Scientist: What kind of surface does this minibinder cover on Immunity protein 22 from Bacillales?

The target sequence is MEKKGYVSMFIGDVSSFEELESYVMQSYTEDGDWVNSQFEKDFSIEYYDEDFLEVEFYNEPSNDLRVILKGFSYDEKIIPGFIGICGEYLDQEVNSVILLYNFAYDGTVKETNRFRFLGALPYM

The starting binder is DEADLLVHKAKREMPSDNAAELERAVAGGIGEAVEASQRLLARVEKQYAKDKNNGSVSSRTKYRQAALIRLIFRLIRVLKASQ

A model of the two together, with the target as the first chain:
């Protein structure tokens, strides 16, 4: 799970940036107990450091990894890496990306109704 | 490294003028980055104080402001530890 120097990439479709933020939002109950985000629940992730999460929502969906990944931390390293796994173009257009840095997802859930895990790669 | 990721995350979560200020300060070295981060923290804290009791500002916006305050605190600590 936690792995320094790795980044895990998830892609999907949501209706708005606000919905994407809600999906990854961690919260507390009225009694002060920690509640995992729906993202963590969907992929059986026990914990992630929200300071190393980067998300983006696109009003115009894309299947081009160079467009999708531009502007994220270490994009010059991770763009060639994910192209090596997936090709330059995904098999469908997506409007949402979740990148989790210093994390190598190794769970058994690879796809949900909303998001699909593409892979985990070194960014350094 | 951890500092680079924290800077990038902070820049994504603040208005473009503040993000540009942080970027320039980081290019000027750790001391300038600490000073700029302290100024930016004060600005976000001031805005949060104004918004905290404003019913027209969404709970999500207030939550994001509080999270940004904590993020900048963490960034300052990491930068100072690098000096």
């Amino acid at each position: 799970m936690e792995k320094k120097g790795y980044v895990s990439m998830f892609i999907g479709d949501v209706s708005s940036f606000e919905e994407l933020e809600s999906y990854v939002m961690q919260s507390y109950t009225e009694d002060g107990d920690w509640v995992n985000s729906q993202f963590e629940k969907d992929f059986s992730i026990e914990y992630y450091d929200e300071d190393f999460l980067e998300v983006e929502f696109y009003n115009e969906p894309s299947n081009d990894l160079r467009v999708i990944l531009k502007g994220f931390s270490y994009d010059e390293k991770i763009i060639p890496g994910f192209i090596g796994i997936c090709g330059e173009y995904l098999d469908q257009e997506v409007n949402s990306v979740i990148l989790l840095y210093n994390f190598a997802y190794d769970g058994t859930v690879k796809e949900t109704n909303r998001f699909r895990f593409l892979g985990a790669l070194p960014y350094m | 490294d951890e500092a680079d990721l924290l800077v990038h995350k902070a820049k994504r979560e603040m208005p473009s003028d503040n993000a540009a200020e942080l970027e320039r300060a980081v290019a000027g070295g750790i001391g300038e980055a600490v000073e700029a981060s302290q100024r930016l923290l004060a600005r976000v804290e001031k805005q949060y104080a104004k918004d905290k009791n404003n019913g027209s500002v969404s709970s999500r916006t207030k939550y994001r402001q509080a999270a940004l305050i904590r993020l900048i605190f963490r960034l300052i600590r990491v930068l100072k530890a690098s000096q």

Colleague: An acidic patch interspersed with aromatic side chains, which the binder meets with helices 1 and 4. All structures and binding changes here are computational predictions, not observations. Each binder mutant is compared with the parent sequence, the best design so far.

Scientist: Arg12 forms a salt bridge with target Glu56 and rests against Phe72. Does Arg12Ile make the binder less sticky?

Colleague: Yes, it is predicted to be less sticky. No reliable pose emerges, but losing a positive charge beside Glu56 is a plausible cause.

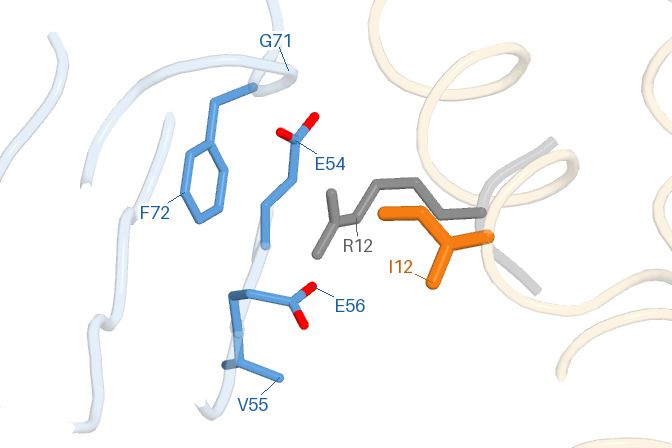
Arg12Ile overlaid on the parent pose, with the old side chain gray, the new one orange, and target residues including Glu56 and Phe72 blue. Each close-up shows one of several predicted models, with close polar atoms joined by dashes; the text counts only contacts that most of the models share.

Scientist: Arg74 pairs with target Asp49 and Asp51. Does Arg74Lys hurt or help?

Colleague: Neither, in the prediction, so the parent sequence stays. Lysine keeps those salt bridges, suggesting that either cation serves, although binder Arg12 loses contact with target Phe72.

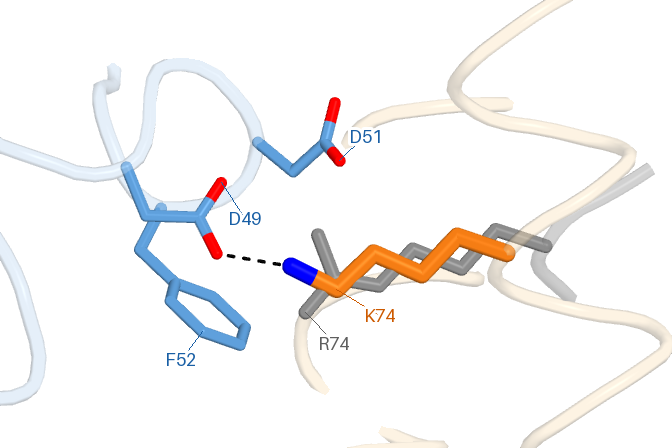
Arg74Lys beside target Asp49, Asp51 and Phe52.

Scientist: Leu71 lies against target Asp51. What consequence does Leu71Phe have?

Colleague: Predicted binding weakens. The pose is uncertain, but the larger, rigid ring may fit poorly there.

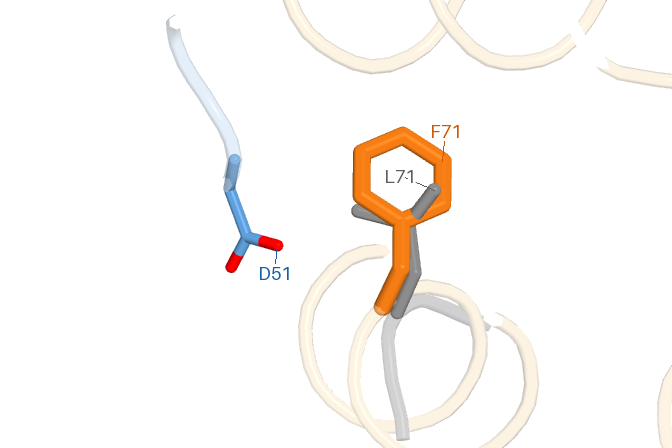
Leu71Phe beside target Asp51.

Scientist: Arg12Leu changes the partner of target Glu56 and Phe72, while Ala67Thr changes a residue without lasting target contact. Does the pair compromise binding?

Colleague: Yes, severely, in the model, leaving no dependable pose. Removing the arginine's charge probably contributes, though I cannot separate the two replacements.

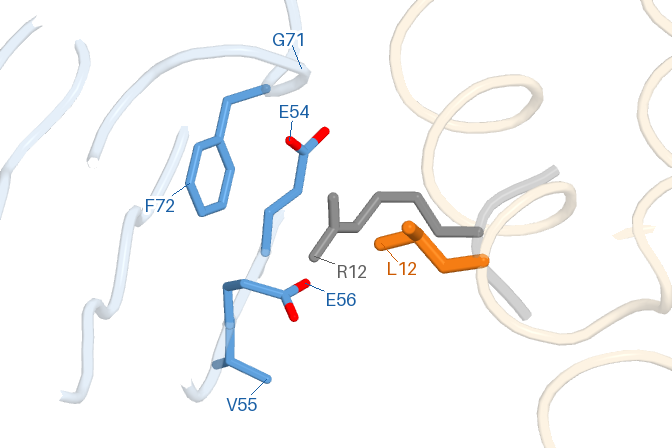
Arg12Leu overlaid on the parent pose near target Glu56 and Phe72.

Scientist: Leu5 nestles among target Phe52, Tyr74 and Tyr101. Does Leu5Thr tighten or loosen the complex?

Colleague: It greatly loosens the modelled complex, and no clear arrangement remains. Threonine is probably too short and polar to fill that aromatic cluster.

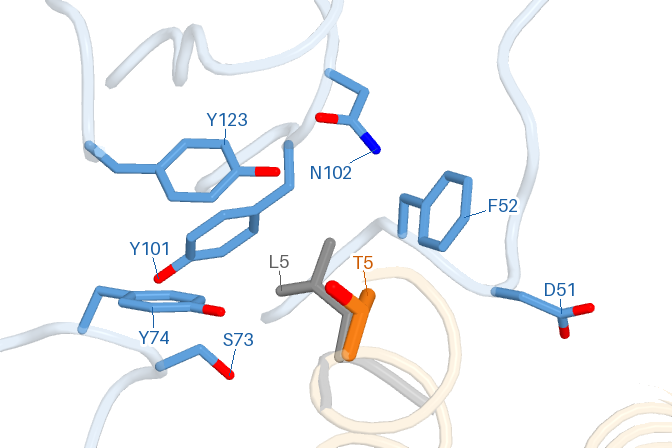
Leu5Thr overlaid on the parent pose among target Phe52, Tyr74 and Tyr101.

Scientist: Tyr63, on helix 4, touches target Met25. Is the Tyr63Phe mutant less sticky?

Colleague: No, it is predicted to be much stickier, and becomes the parent sequence. The ring now meets target Phe17, Glu21 and Val55. Binder Lys9 gains contact with target Phe52 and a salt bridge to Glu54, while binder His8 trades packing against target Ser73 for a backbone hydrogen bond. The gain may reflect this wider adjustment more than the missing hydroxyl itself.

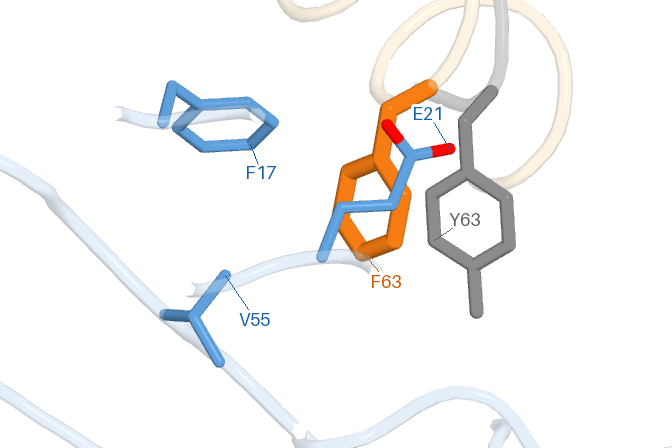
Tyr63Phe near target Phe17, Glu21 and Val55, with the old binder overlaid on the new pose.

Scientist: Asp4 hydrogen-bonds to target Tyr74. Does Asp4Phe hurt or help?

Colleague: It hurts predicted binding badly. Phenylalanine only grazes Tyr74, the binder shifts, and its His8 loses the bond to target Ser73. The aspartate's hydrogen bond may help position helix 1.

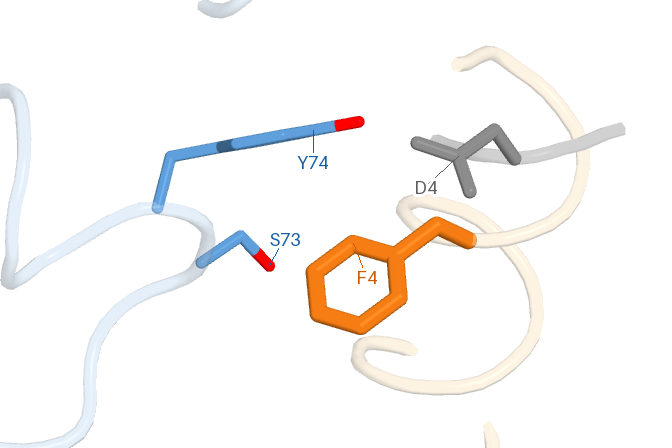
Asp4Phe beside target Ser73 and Tyr74.

Scientist: Lys9 bonds to the backbone of target Asp51 and Leu53, pairs with Glu54, and contacts Phe52 and Ser73. Binder Val34, on helix 3, has no regular target partner. What do Lys9Arg and Val34Ile do together?

Colleague: Computed binding strengthens, and both are carried forward. Arg9 keeps those contacts except Ser73 and adds packing against target Asp51, although binder Glu13 now sits near the like-charged target Glu54. Ile34 makes no persistent contact. Arginine's broad charged group may suit this site, but neither replacement is tested alone.

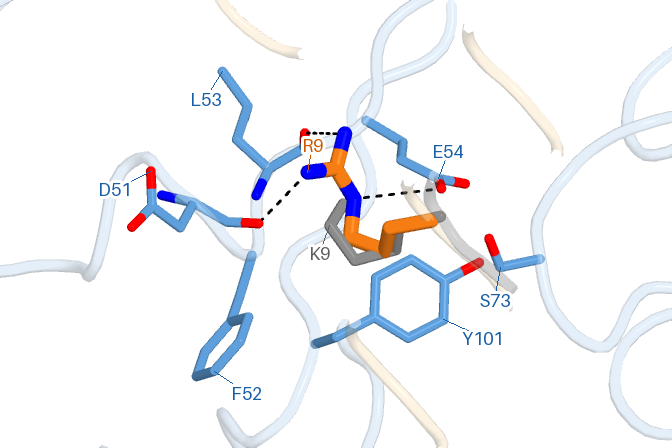
Lys9Arg beside target Asp51, Phe52, Leu53 and Glu54.

Scientist: Arg9 now lies along target Asp51 through Glu54. Does Arg9Asn compromise binding?

Colleague: Yes, predicted binding falls sharply. Asparagine bonds to target Ser73 and the Asp51 backbone, but the salt bridge disappears, and binder Asp4 and His8 lose their bonds to target Tyr74. It probably lacks the necessary reach and charge.

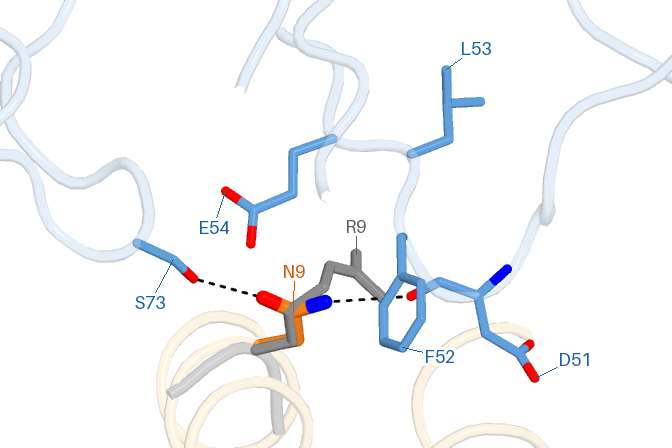
Arg9Asn beside target Asp51, Glu54 and Ser73.

Scientist: Take Arg9Ala, at that same stretch, with Phe63Tyr, where the ring touches target Phe17, Glu21 and Val55. Is the complex tighter or looser?

Colleague: Far looser in the model, with no trustworthy pose. Alanine cannot reproduce arginine's side-chain bonds, but this mutant alone cannot assign the blame.

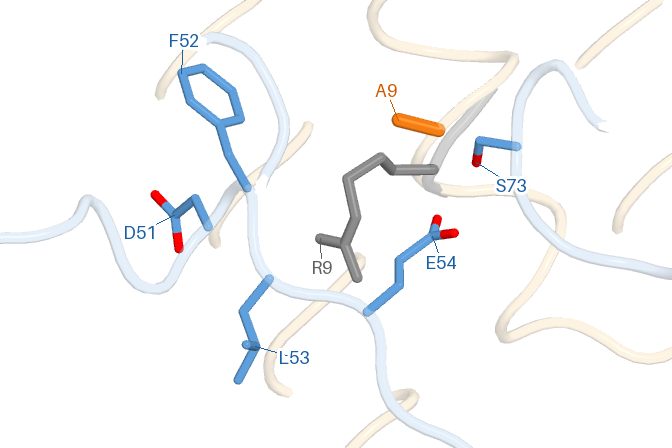
Arg9Ala overlaid on the parent pose near target Asp51 and Glu54.

Scientist: And with Phe63Tyr alone, at that same ring site, is the binder less sticky?

Colleague: No, it is predicted to be about equally sticky, so Phe63 stays. Tyrosine also reaches target Phe17, Glu21 and Val55, which points to Arg9Ala for the previous loss. Either ring apparently fits this parent sequence; the contacts don't fully explain why the choice matters so much in the starting binder.

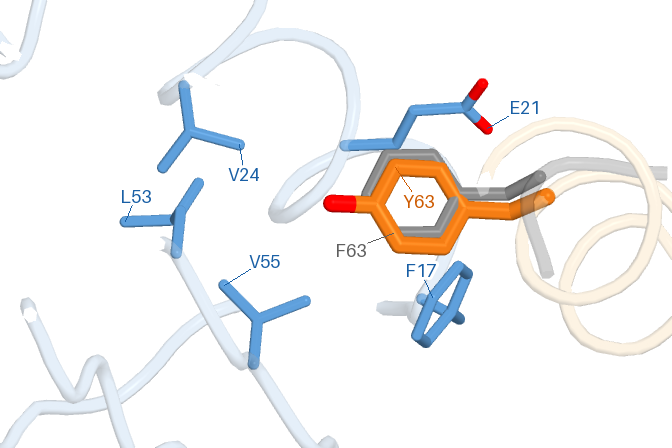
Phe63Tyr beside target Phe17, Glu21 and Val55.

Scientist: Arg12 now pairs with target Glu54 and Glu56, touches Phe72, and bonds to the backbone of Val55 and Gly71. Binder Arg70 pairs with target Glu50 and Asp51. Do Arg12Phe and Arg70Asp together hurt or help?

Colleague: They hurt greatly in the prediction, and the binder's placement is unresolved. Both cations vanish and aspartate would face acidic neighbours, so lost attraction and added repulsion may share responsibility.

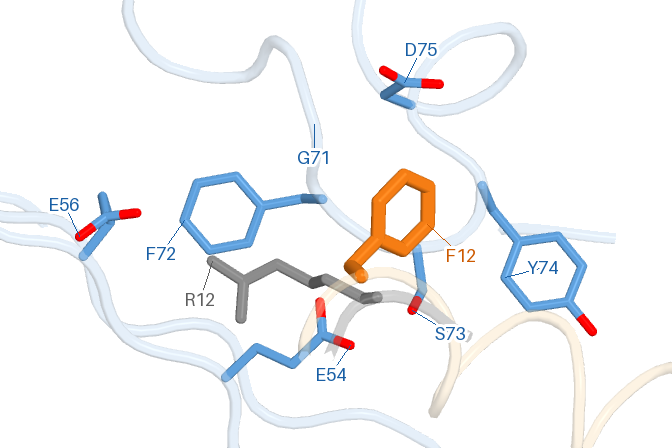
Arg12Phe overlaid on the parent pose near target Glu54, Glu56 and Phe72.

Scientist: Back to Arg9, with its bonds to the target backbone and Glu54. What follows from Arg9Phe?

Colleague: Much weaker computed binding. The ring lies against target Phe52, Ser73, Tyr74, Tyr101 and Tyr123, while binder Glu2, Asp4 and Leu5 lose contact with target Phe52, Tyr74 and Tyr101, respectively. Binder Ser59 gains a bond to target Glu21, but the new contacts apparently cannot repay those losses and the missing charge.

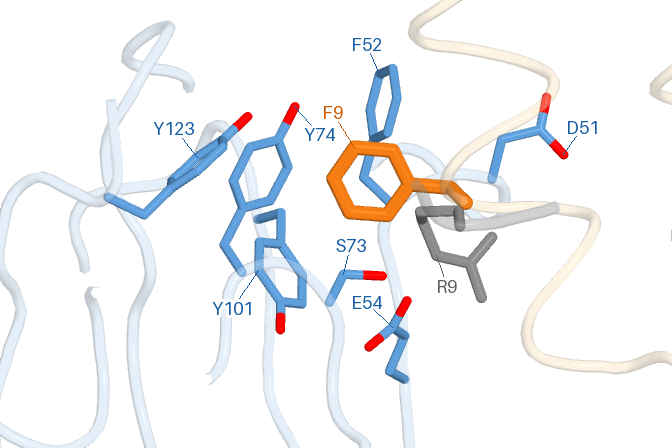
Arg9Phe among target Phe52, Tyr74, Tyr101 and Tyr123.

Scientist: Ile72, on helix 4, has no consistent target contact. Does Ile72Leu compromise binding?

Colleague: It doesn't; predicted binding strengthens, and Leu72 joins the parent sequence. Leucine has no consistent contact either, so the interface offers no direct explanation.

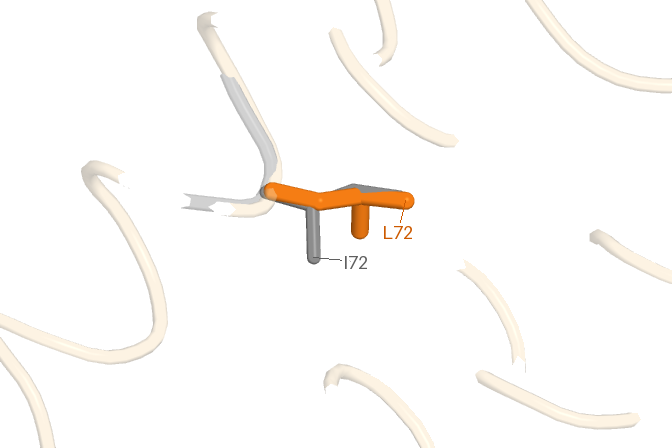
Ile72Leu, with no target residue close enough to be drawn.

Scientist: His8 bonds to target Ser73 and Tyr74, and binder Arg70 pairs with target Glu50 and Asp51. Do His8Phe and Arg70Met tighten or loosen the complex?

Colleague: Together they greatly loosen the modelled complex, leaving its geometry uncertain. Phenylalanine lacks histidine's hydrogen-bonding nitrogens and methionine lacks a charge; either or both could matter.

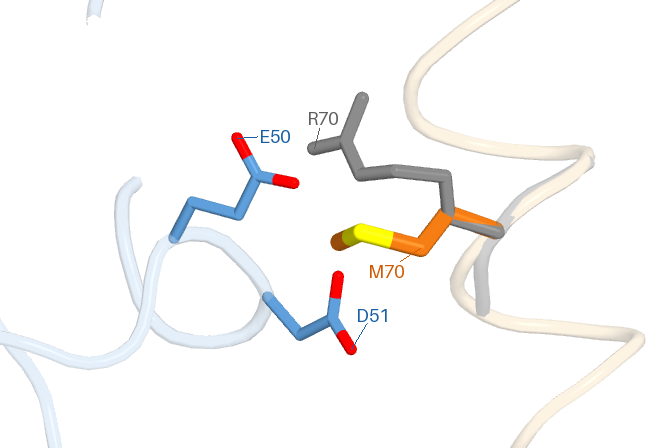
Arg70Met overlaid on the parent pose near target Glu50 and Asp51.

Scientist: With Leu72 in place, Arg9 still spans target Asp51 through Glu54. Does Arg9Asn make this parent sequence less sticky?

Colleague: Yes, far less sticky in the prediction, this time without a settled pose. A short, neutral side chain again seems insufficient.

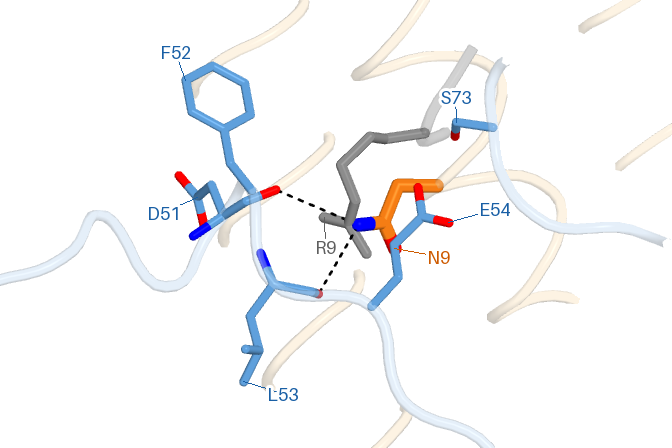
Arg9Asn near target Asp51, Leu53 and Glu54.

Scientist: Does Arg9His, replacing that same partner of target Glu54, hurt or help?

Colleague: It hurts computed binding severely. Histidine touches target Phe52 and Tyr101 and hydrogen-bonds to Glu54 and Ser73, but loses the salt bridge and the backbone bonds to Asp51 and Leu53. Shorter and mostly neutral, it likely cannot do arginine's job.

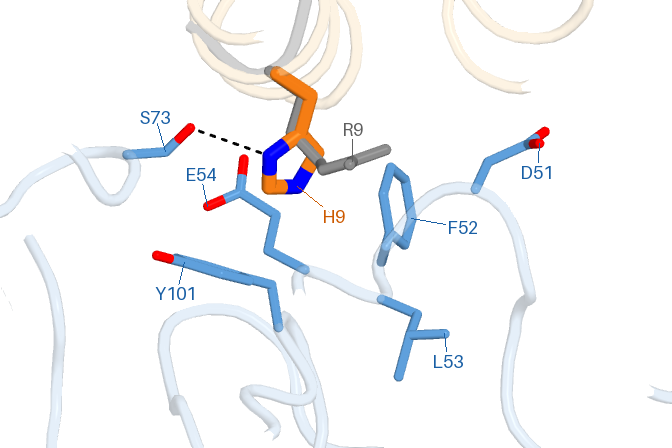
Arg9His beside target Phe52, Glu54, Ser73 and Tyr101.

Scientist: Which design comes out best overall?

Colleague: The one carrying Lys9Arg, Val34Ile, Tyr63Phe and Ile72Leu. It is predicted to bind far better than the start, with a confidently modelled interface.

Its sequence is DEADLLVHRAKREMPSDNAAELERAVAGGIGEAIEASQRLLARVEKQYAKDKNNGSVSSRTKFRQAALIRLLFRLIRVLKASQ

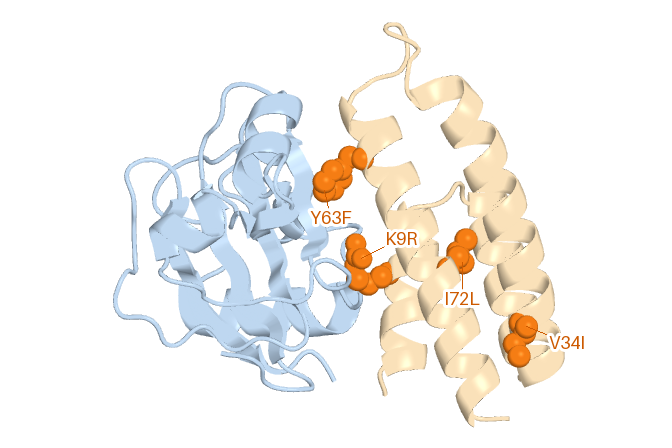
The final complex, with the target pale blue, the binder pale orange, and side chains differing from the start as orange spheres.

Scientist: So what does this target want from a binder?

Colleague: The predictions favor long, positive side chains facing its acids: binder Arg9 and Arg12 at target Glu54, Glu56 and the nearby backbone, and arginine or lysine at binder position 74 for target Asp49 and Asp51. Binder Arg70 probably belongs with them, though it is only replaced alongside other residues.

They also favor binder Leu5 in the aromatic cluster, hydrogen bonding from Asp4 and perhaps His8 to target Tyr74, and a ring at binder position 63, where phenylalanine matches or beats tyrosine. Leucine is preferred at binder positions 71 and 72, the latter for unclear reasons. They argue against removing the positive charges, making Leu5 small and polar, or putting phenylalanine at positions 4, 9 or 71.